A lone tryptophan sits in a loop of an otherwise largely helical binding site on MESH1, a guanosine-3',5'-bis(diphosphate) 3'-pyrophosphohydrolase from bilaterian animals. Facing it is a 63-residue minibinder with three helices and a short tail.

The target sequence: MAAYPQAALLHDTVEDTDTTLDEVELHFGAQVRRLVEEVTDDKTLPKLERKRQQVEQAPHSSPGAKLVKLADKLHNLRDLNRCTPKGWSEHRVQEYFEWAAQVVKGLQGTNQQLEEALKQLFEERGLTL

The starting binder: MKLSEKELVELILEGLDIMDSDDEEEKEELFRYLLNKARKGNYDYAIVLIVVYILIKRRGKFD

Predicted structure:
Amino acid sequence: MAAYPQAALLHDTVEDTDTTLDEVELHFGAQVRRLVEEVTDDKTLPKLERKRQQVEQAPHSSPGAKLVKLADKLHNLRDLNRCTPKGWSEHRVQEYFEWAAQVVKGLQGTNQQLEEALKQLFEERGLTL
Amino acid sequence: MKLSEKELVELILEGLDIMDSDDEEEKEELFRYLLNKARKGNYDYAIVLIVVYILIKRRGKFD
């Protein structure tokens, strides 16, 4: 039985790491394109600079982008608590939480449910927003 | 059709849970549902799609 060709085609549109912003706009419109732009790192920059820019840009994000960024951080921190990445020390895990807290500080005032869940995760590691 | 903020957050969290599961058929079903809604101009569903599929799939979360 052939795989689901229609689903695979639609997956290529959304899941392809080479999908351009023009393709996003074609399929989802300008509003979605702008949202994707806001939440996508500048890949021409080194990793440390990309992380620094997430902190700097967080408070200037649109309401939709702030919501997406909060959900992203919540998901990532839950995963980190569940399974430490290969080769990571406790110190590196703590540094990631510290960085994430700086990003989330800039996103406060957006959604109480997501923010309370994140606050609990940070408090478990001695961090205060 | 517009989702309330509570419904939007619940859908995002449920979508993330589905993506963490072993049920590949459920993941595929979620993708088709969200994509269909988002392409009809339902912006709230586009937000969920971005969270569940574009951001998580395109970027390593611990790199």

Every structure here is modeled, and every verdict on binding is a prediction drawn from those models, with nothing measured. Each variant makes its swaps in the current lead, the best binder so far, and is judged against it. We begin with the starting binder in that role.

Leu8, in the binder's first helix, rests against target Leu67. Does Leu8Phe loosen the binder's hold?

Result: Yes, the predicted hold is reduced. The ring reaches target Val68 as well as Leu67, but the binder shifts and its Val9 loses target Gln113. The extra bulk may be accommodated at the expense of other contacts.

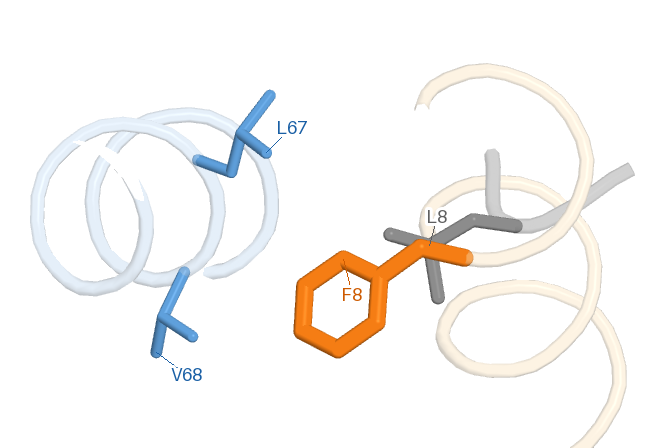
Leu8Phe beside target Leu67 and Val68, with the old side chain gray, the new one orange and target residues blue. Only one of the repeated predictions is pictured each time, with dashes for its possible hydrogen bonds; a bond that most other predictions lack is treated as absent in the text.

Further along that helix, Leu16 leans on target His75. Does Leu16Lys improve binding, or is it a liability?

Result: It is predicted to be a serious liability. Lysine still meets His75, but brings positive charge near target Arg82, and binder Asp20 loses its hydrogen bond to His75. Repulsion is a likely contributor.

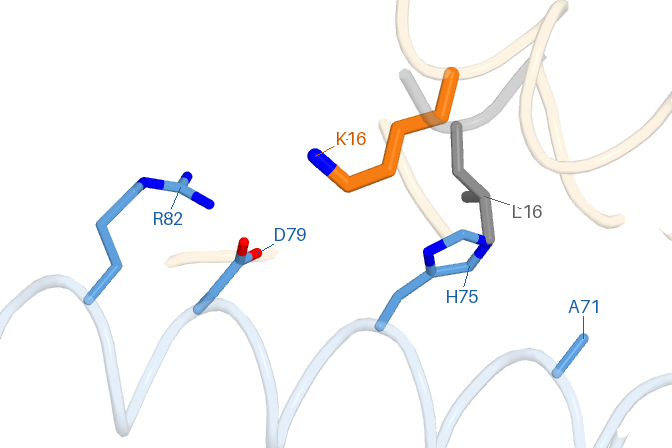
Leu16Lys with target His75, Asp79 and Arg82.

Binder Glu5, in the first helix, grazes target Thr110 and Asn111, while Arg58, in the third, grazes target Glu15. Is binding enhanced by Glu5Ser with Arg58Tyr?

Result: No, computed binding is diminished. The tyrosine settles against Glu15, the serine only brushes Asn111, and the binder's tail loses a hydrogen bond to target Lys47. We cannot tell which swap is responsible.

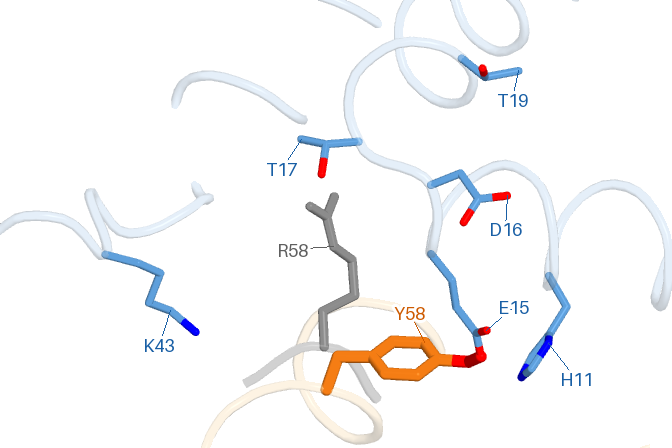
Arg58Tyr with target His11, Glu15 and Asp16.

Leu13, in the first helix, lightly touches target Leu74, Arg78, Gln113 and Leu114. Should Leu13Asn go forward?

Result: No, it is expected to undermine binding. Asparagine keeps only a faint contact with Gln113, and binder Asp20 loses its bond to target His75. A polar amide probably suits this partly greasy patch less well than leucine.

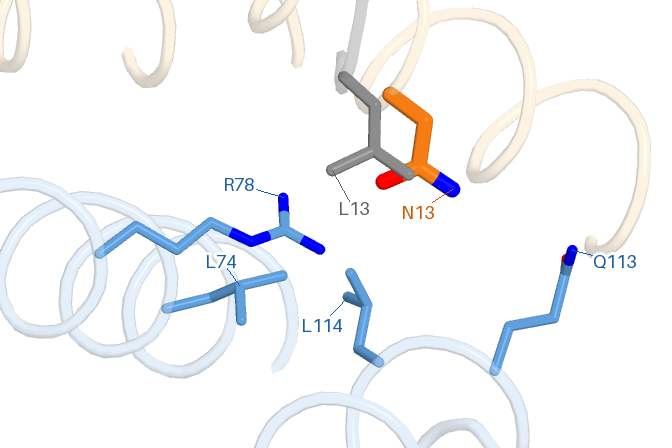
Leu13Asn among target Leu74, Arg78, Gln113 and Leu114.

At the tip of the binder's tail, Asp63 makes a backbone hydrogen bond with target Lys47. Is complex formation favored or disfavored by Asp63Gly?

Result: Favored in the model, and this variant becomes the current lead. Glycine merely skims target Gln54 and Tyr96, but in the first helix Glu5 and Val9 engage target Asn111, and Leu13 closes on target Gln113. A more flexible tail may let the binder seat better, though the local contacts do not explain the gain.

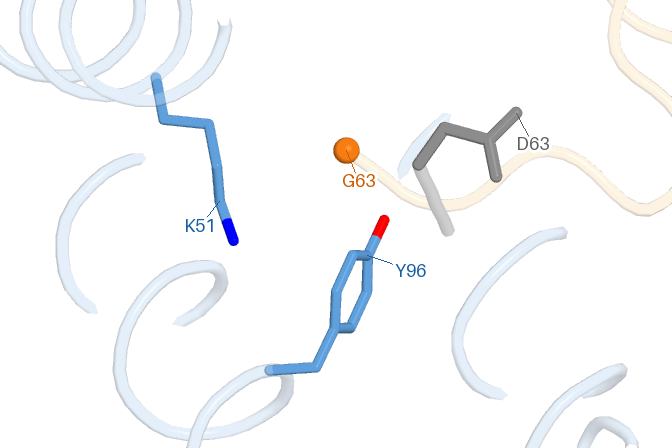
Asp63Gly near target Lys51 and Tyr96, with the old binder laid onto the new pose.

Binder Leu13 now lies against target Gln113 and Leu114, and Lys57, in the third helix, against target His11 and Glu15. Does Leu13Gln with Lys57Tyr weaken the hold?

Result: Yes, the predicted hold is much weaker. Glutamine only grazes target Leu74 and Arg78, and tyrosine does no more with target Tyr4 and His11. Lost packing at either position, or the loss of positive charge near Glu15, could be the cause.

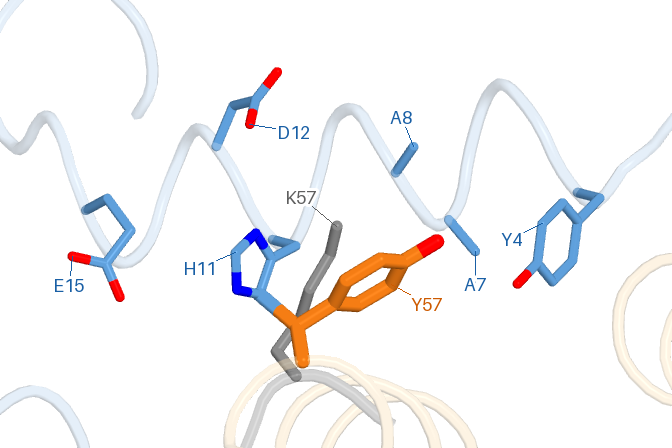
Lys57Tyr with target Tyr4, His11 and Glu15.

Tyr43, early in the third helix, covers target Gln31, Val32 and Leu35. Is Tyr43Asp an improvement or a liability?

Result: A large liability for modeled binding. Aspartate hardly reaches Gln31 and Val32, and leaves Leu35 altogether. A short, charged side chain seems a poor substitute for a broad ring over nonpolar residues.

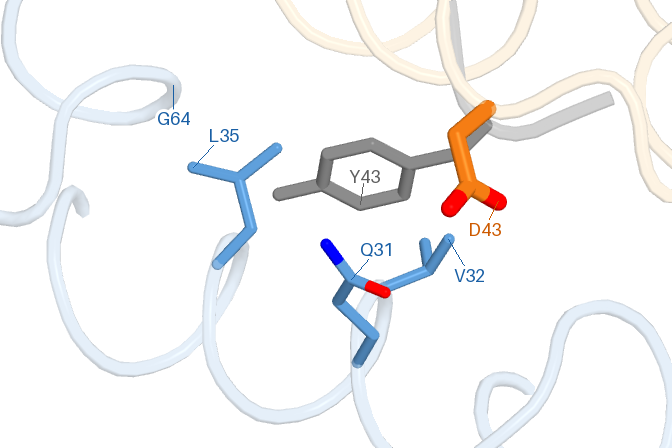
Tyr43Asp facing target Gln31, Val32 and Leu35.

One turn on, Ile47 sits loosely among target Leu35, Gly64, Leu67 and Val68. Is binding enhanced by Ile47Arg?

Result: No, predicted binding is greatly diminished. Arginine turns to target Gln31 and Val32, hydrogen bonding to the former, while the binder shifts and its Asp20 loses a salt bridge to target Arg82. The nonpolar recess probably cannot house a long, charged group.

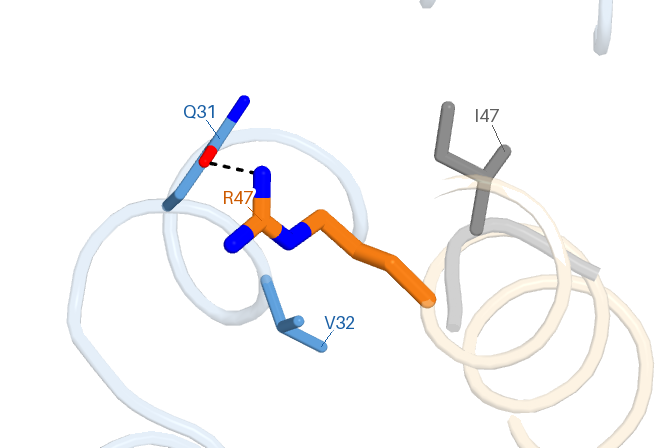
Ile47Arg with target Gln31 and Val32, the old binder superimposed on the new pose.

Return to binder Tyr43, spread over target Gln31, Val32 and Leu35. Does Tyr43Glu deserve a place in the design?

Result: No, it is computed to undermine binding badly. Glutamate hydrogen bonds to Gln31 but gives up Val32 and Leu35. A polar bond apparently cannot repay the lost hydrophobic cover.

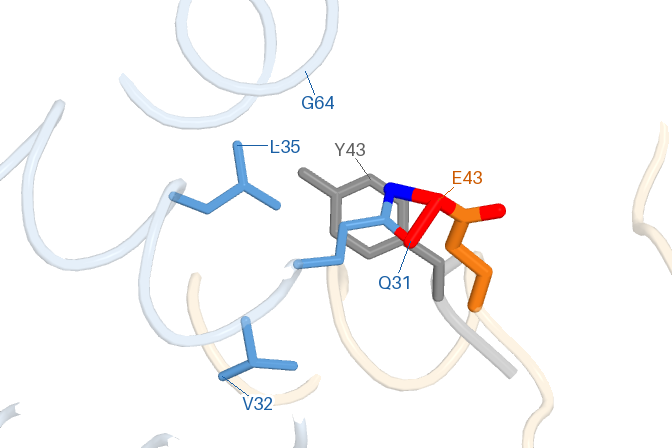
Tyr43Glu beside target Gln31, Val32 and Leu35.

Binder Ile47 makes only light contact with target Leu35, Gly64, Leu67 and Val68. Does Ile47Ser favor or disfavor the complex?

Result: The modeled complex is strongly disfavored. Serine retains just a glancing touch on Leu35, with no contacts gained or lost elsewhere. This suggests that isoleucine usefully fills nonpolar space even without a tight fit.

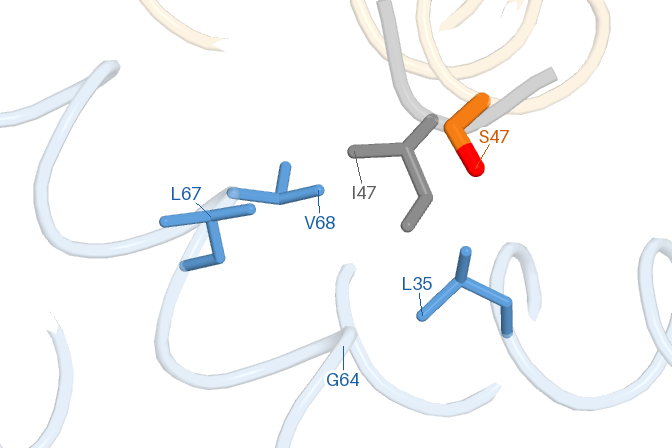
Ile47Ser among target Leu35, Gly64, Leu67 and Val68.

In the binder's tail, Phe62 nestles against the site's tryptophan, Trp88, along with target Asn76, Asp79, Leu80, Pro85 and Tyr96. Does Phe62Asp reduce the hold?

Result: Yes, the predicted hold falls sharply. Aspartate finds no lasting contact with the target. It presumably leaves this largely hydrophobic pocket empty, and its charge would be unwelcome beside Asp79.

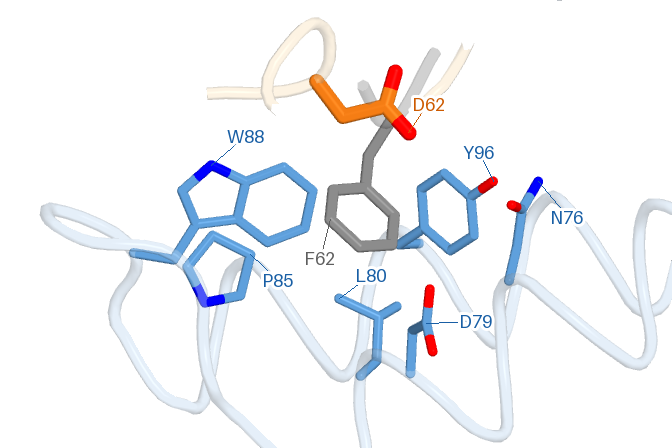
Phe62Asp with target Asp79, Leu80, Trp88 and Tyr96.

Binder Leu13 meets target Gln113 and Leu114, while Phe62 fills the pocket at target Trp88. Does Leu13Gln with Phe62Lys help binding or hurt it?

Result: The pair hurts computed binding severely. Glutamine has no steady partner, and lysine only brushes target Lys47. Both hydrophobic contacts vanish together, so we cannot divide the blame, but a positive side chain appears no more at home in the pocket than a negative one.

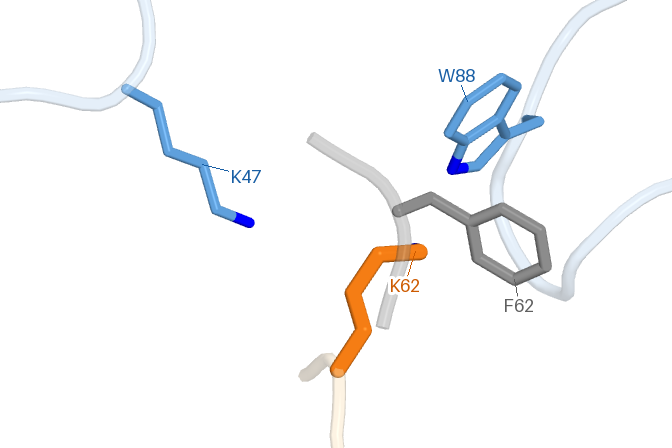
Phe62Lys near target Lys47 and Trp88, with the old binder laid onto the new pose.

In the first helix, Leu8 touches target Leu67, and Val9 touches target Asn111, Gln113 and Leu114. Is binding enhanced by Leu8Phe with Val9Pro?

Result: No, it is predicted to be far weaker. Phenylalanine keeps Leu67, but proline loses Leu114, and binder Glu5 loses its bond to Asn111. Proline may distort the helix, although Leu8Phe was already unfavorable alone in the starting binder.

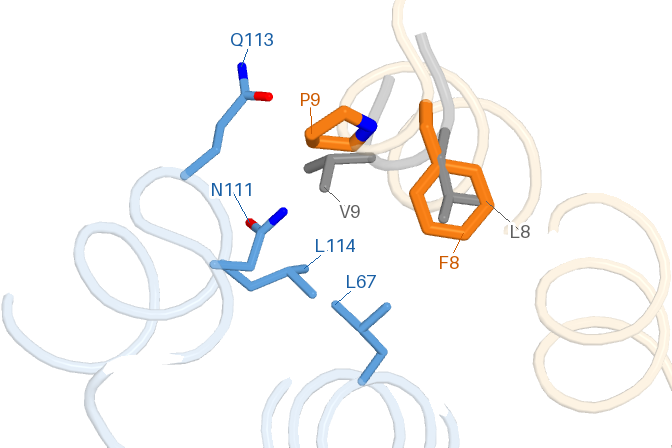
Val9Pro and Leu8Phe with target Leu67, Asn111, Gln113 and Leu114.

Leu13 reaches target Gln113 and Leu114 from the middle of the first helix. Should Leu13Pro be carried forward?

Result: No, expected binding is far worse. The binder cannot be placed reliably on the target, so its contacts are uncertain. Proline lacks the backbone NH needed for helical hydrogen bonding, which makes a disrupted helix plausible.

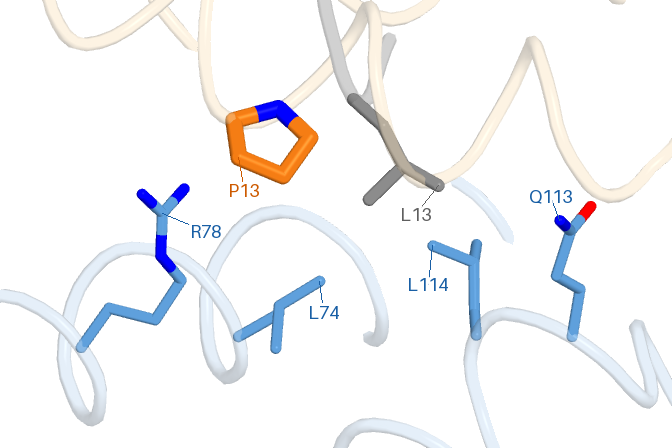
Leu13Pro with target Leu74, Arg78, Gln113 and Leu114.

Binder Phe62 is surrounded by target Asn76, Asp79, Leu80, Pro85, Trp88 and Tyr96. Is complex formation favored or disfavored by Phe62Tyr?

Result: It is predicted to be favored, and the swap joins Asp63Gly in the current lead. Tyrosine keeps all those neighbors and adds a hydrogen bond to Asp79. The likely advantage is a new polar contact that costs none of the ring's packing.

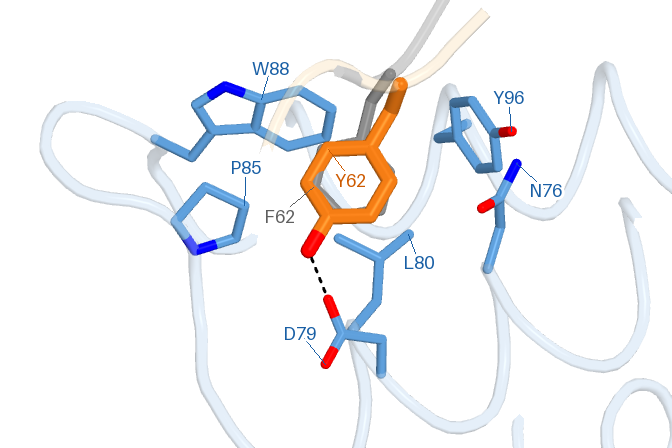
Phe62Tyr with target Asp79, Leu80, Trp88 and Tyr96.

Ala38, in the second helix, abuts target Phe28, and Leu55, in the third, abuts target His75. Does Ala38Met with Leu55Asn loosen the hold?

Result: Yes, the modeled hold is reduced. Both partners are retained, and asparagine even hydrogen bonds to His75, but binder Leu8 loses target Leu67 and binder Tyr53 loses its bond to the backbone of target Leu10. Those losses may outweigh the gain, though neither swap is tested alone.

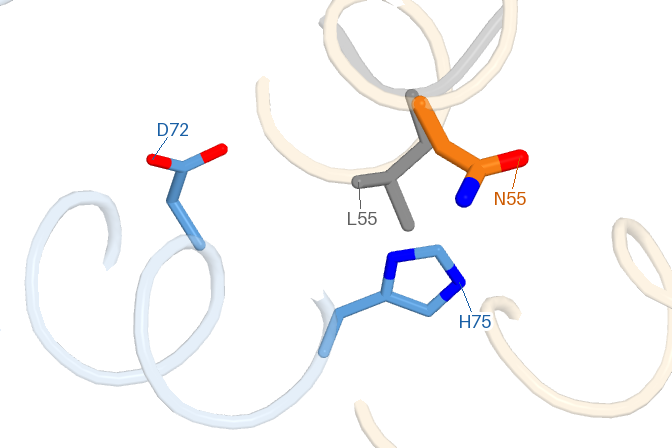
Leu55Asn beside target Asp72 and His75.

Val51, in the third helix, fits against target Val68 and Ala71. Is Val51Tyr an asset or a liability?

Result: A major liability for predicted binding. Tyrosine keeps both contacts and bonds to the backbone of Ala71, yet binder Ile47 loses target Gly64 and binder Ile50 loses Val68. The ring is probably too bulky for such closely spaced helices.

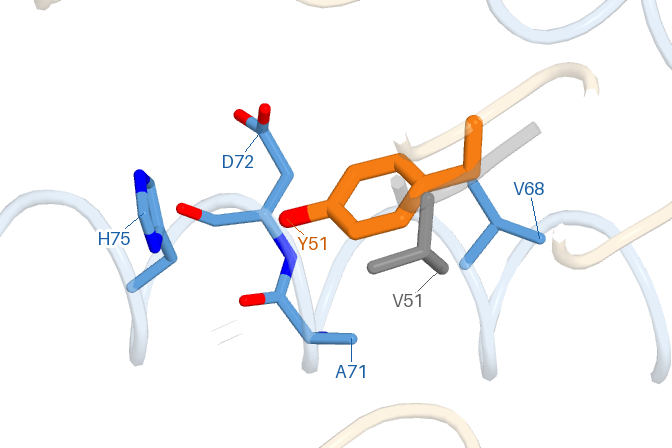
Val51Tyr with target Val68, Ala71, Asp72 and His75.

With Tyr62 now in the tail, binder Tyr43 still covers target Gln31, Val32 and Leu35. Is binding enhanced by Tyr43Asp in this setting?

Result: No, computed binding is again greatly diminished. Aspartate just skims Gln31 and Val32, and the first helix loses contacts with target Leu67 and Asn111. The improved tail does not seem to compensate for the missing ring.

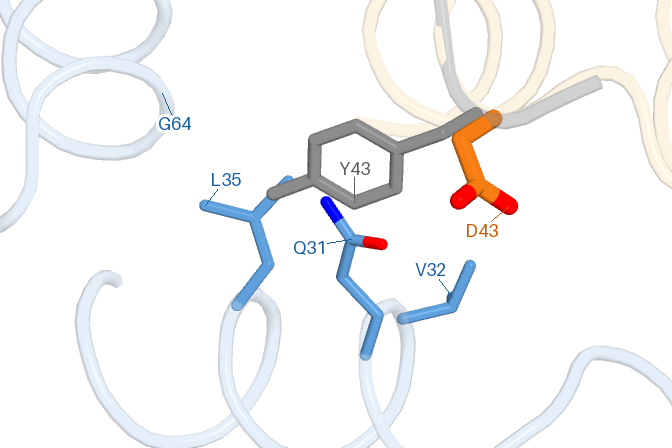
Tyr43Asp with target Gln31, Val32, Leu35 and Gly64.

Glu28, in the second helix, lies against target Tyr4, and Ile54, in the third, against target Val39. Should Glu28Arg with Ile54Arg go forward?

Result: Yes, the pair is predicted to boost binding, and both enter the current lead. Arg28 stays on Tyr4. Arg54 keeps Val39, hydrogen bonds to its backbone and forms a salt bridge with target Asp72, while binder Arg58 switches its bridge from Asp72 to target Asp79. Better pairing with these acids is a plausible reason, but neither swap can take sole credit.

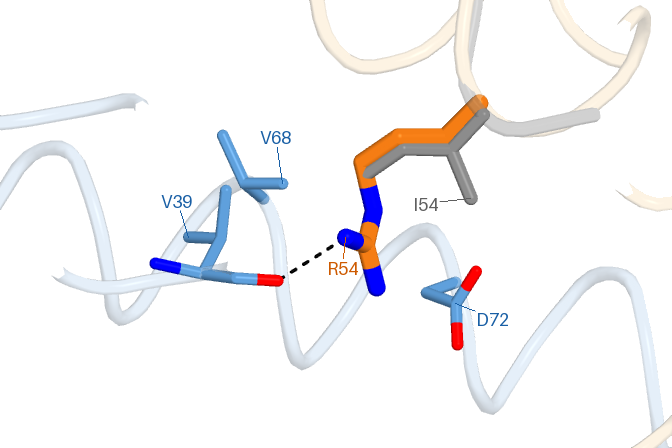
Ile54Arg with target Val39, Val68 and Asp72.

The best design overall carries Glu28Arg, Ile54Arg, Phe62Tyr and Asp63Gly. It is predicted to bind far better than the starting binder, and its interface is modeled with confidence.

Its sequence: MKLSEKELVELILEGLDIMDSDDEEEKRELFRYLLNKARKGNYDYAIVLIVVYRLIKRRGKYG

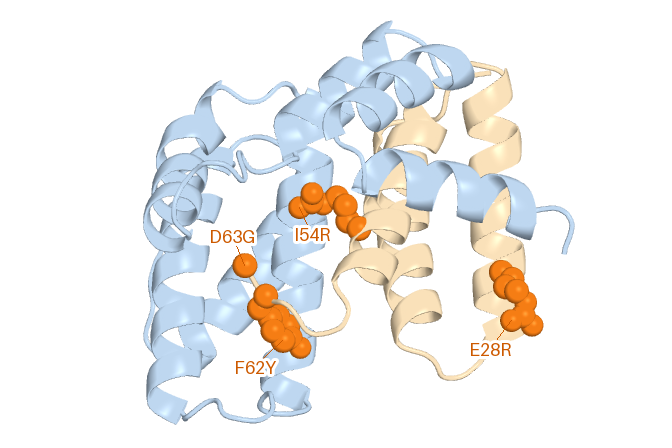
The final complex, with the target pale blue, the binder pale orange and side chains that differ from the start as orange spheres.

What, then, does this target want? The predictions favor aromatic rings at two binder positions: 43, over target Val32 and Leu35, and 62, in the pocket at target Trp88, where tyrosine also bonds to target Asp79. They favor aliphatic side chains of moderate size at binder Leu8, Leu13, Leu16, Ile47 and Val51, and glycine over aspartate at the tail's tip.

Around that core, the best model pairs binder Arg54 and Arg58 with target Asp72 and Asp79, and binder Asp20 with target His75 and Arg82, though Arg54 is tested only alongside Arg28. The predictions argue against charged or small polar replacements at 13, 43, 47 and 62, lysine near target Arg82, extra bulk at 8 or 51, and proline within the first helix. They favor new hydrogen bonds only where the surrounding packing survives.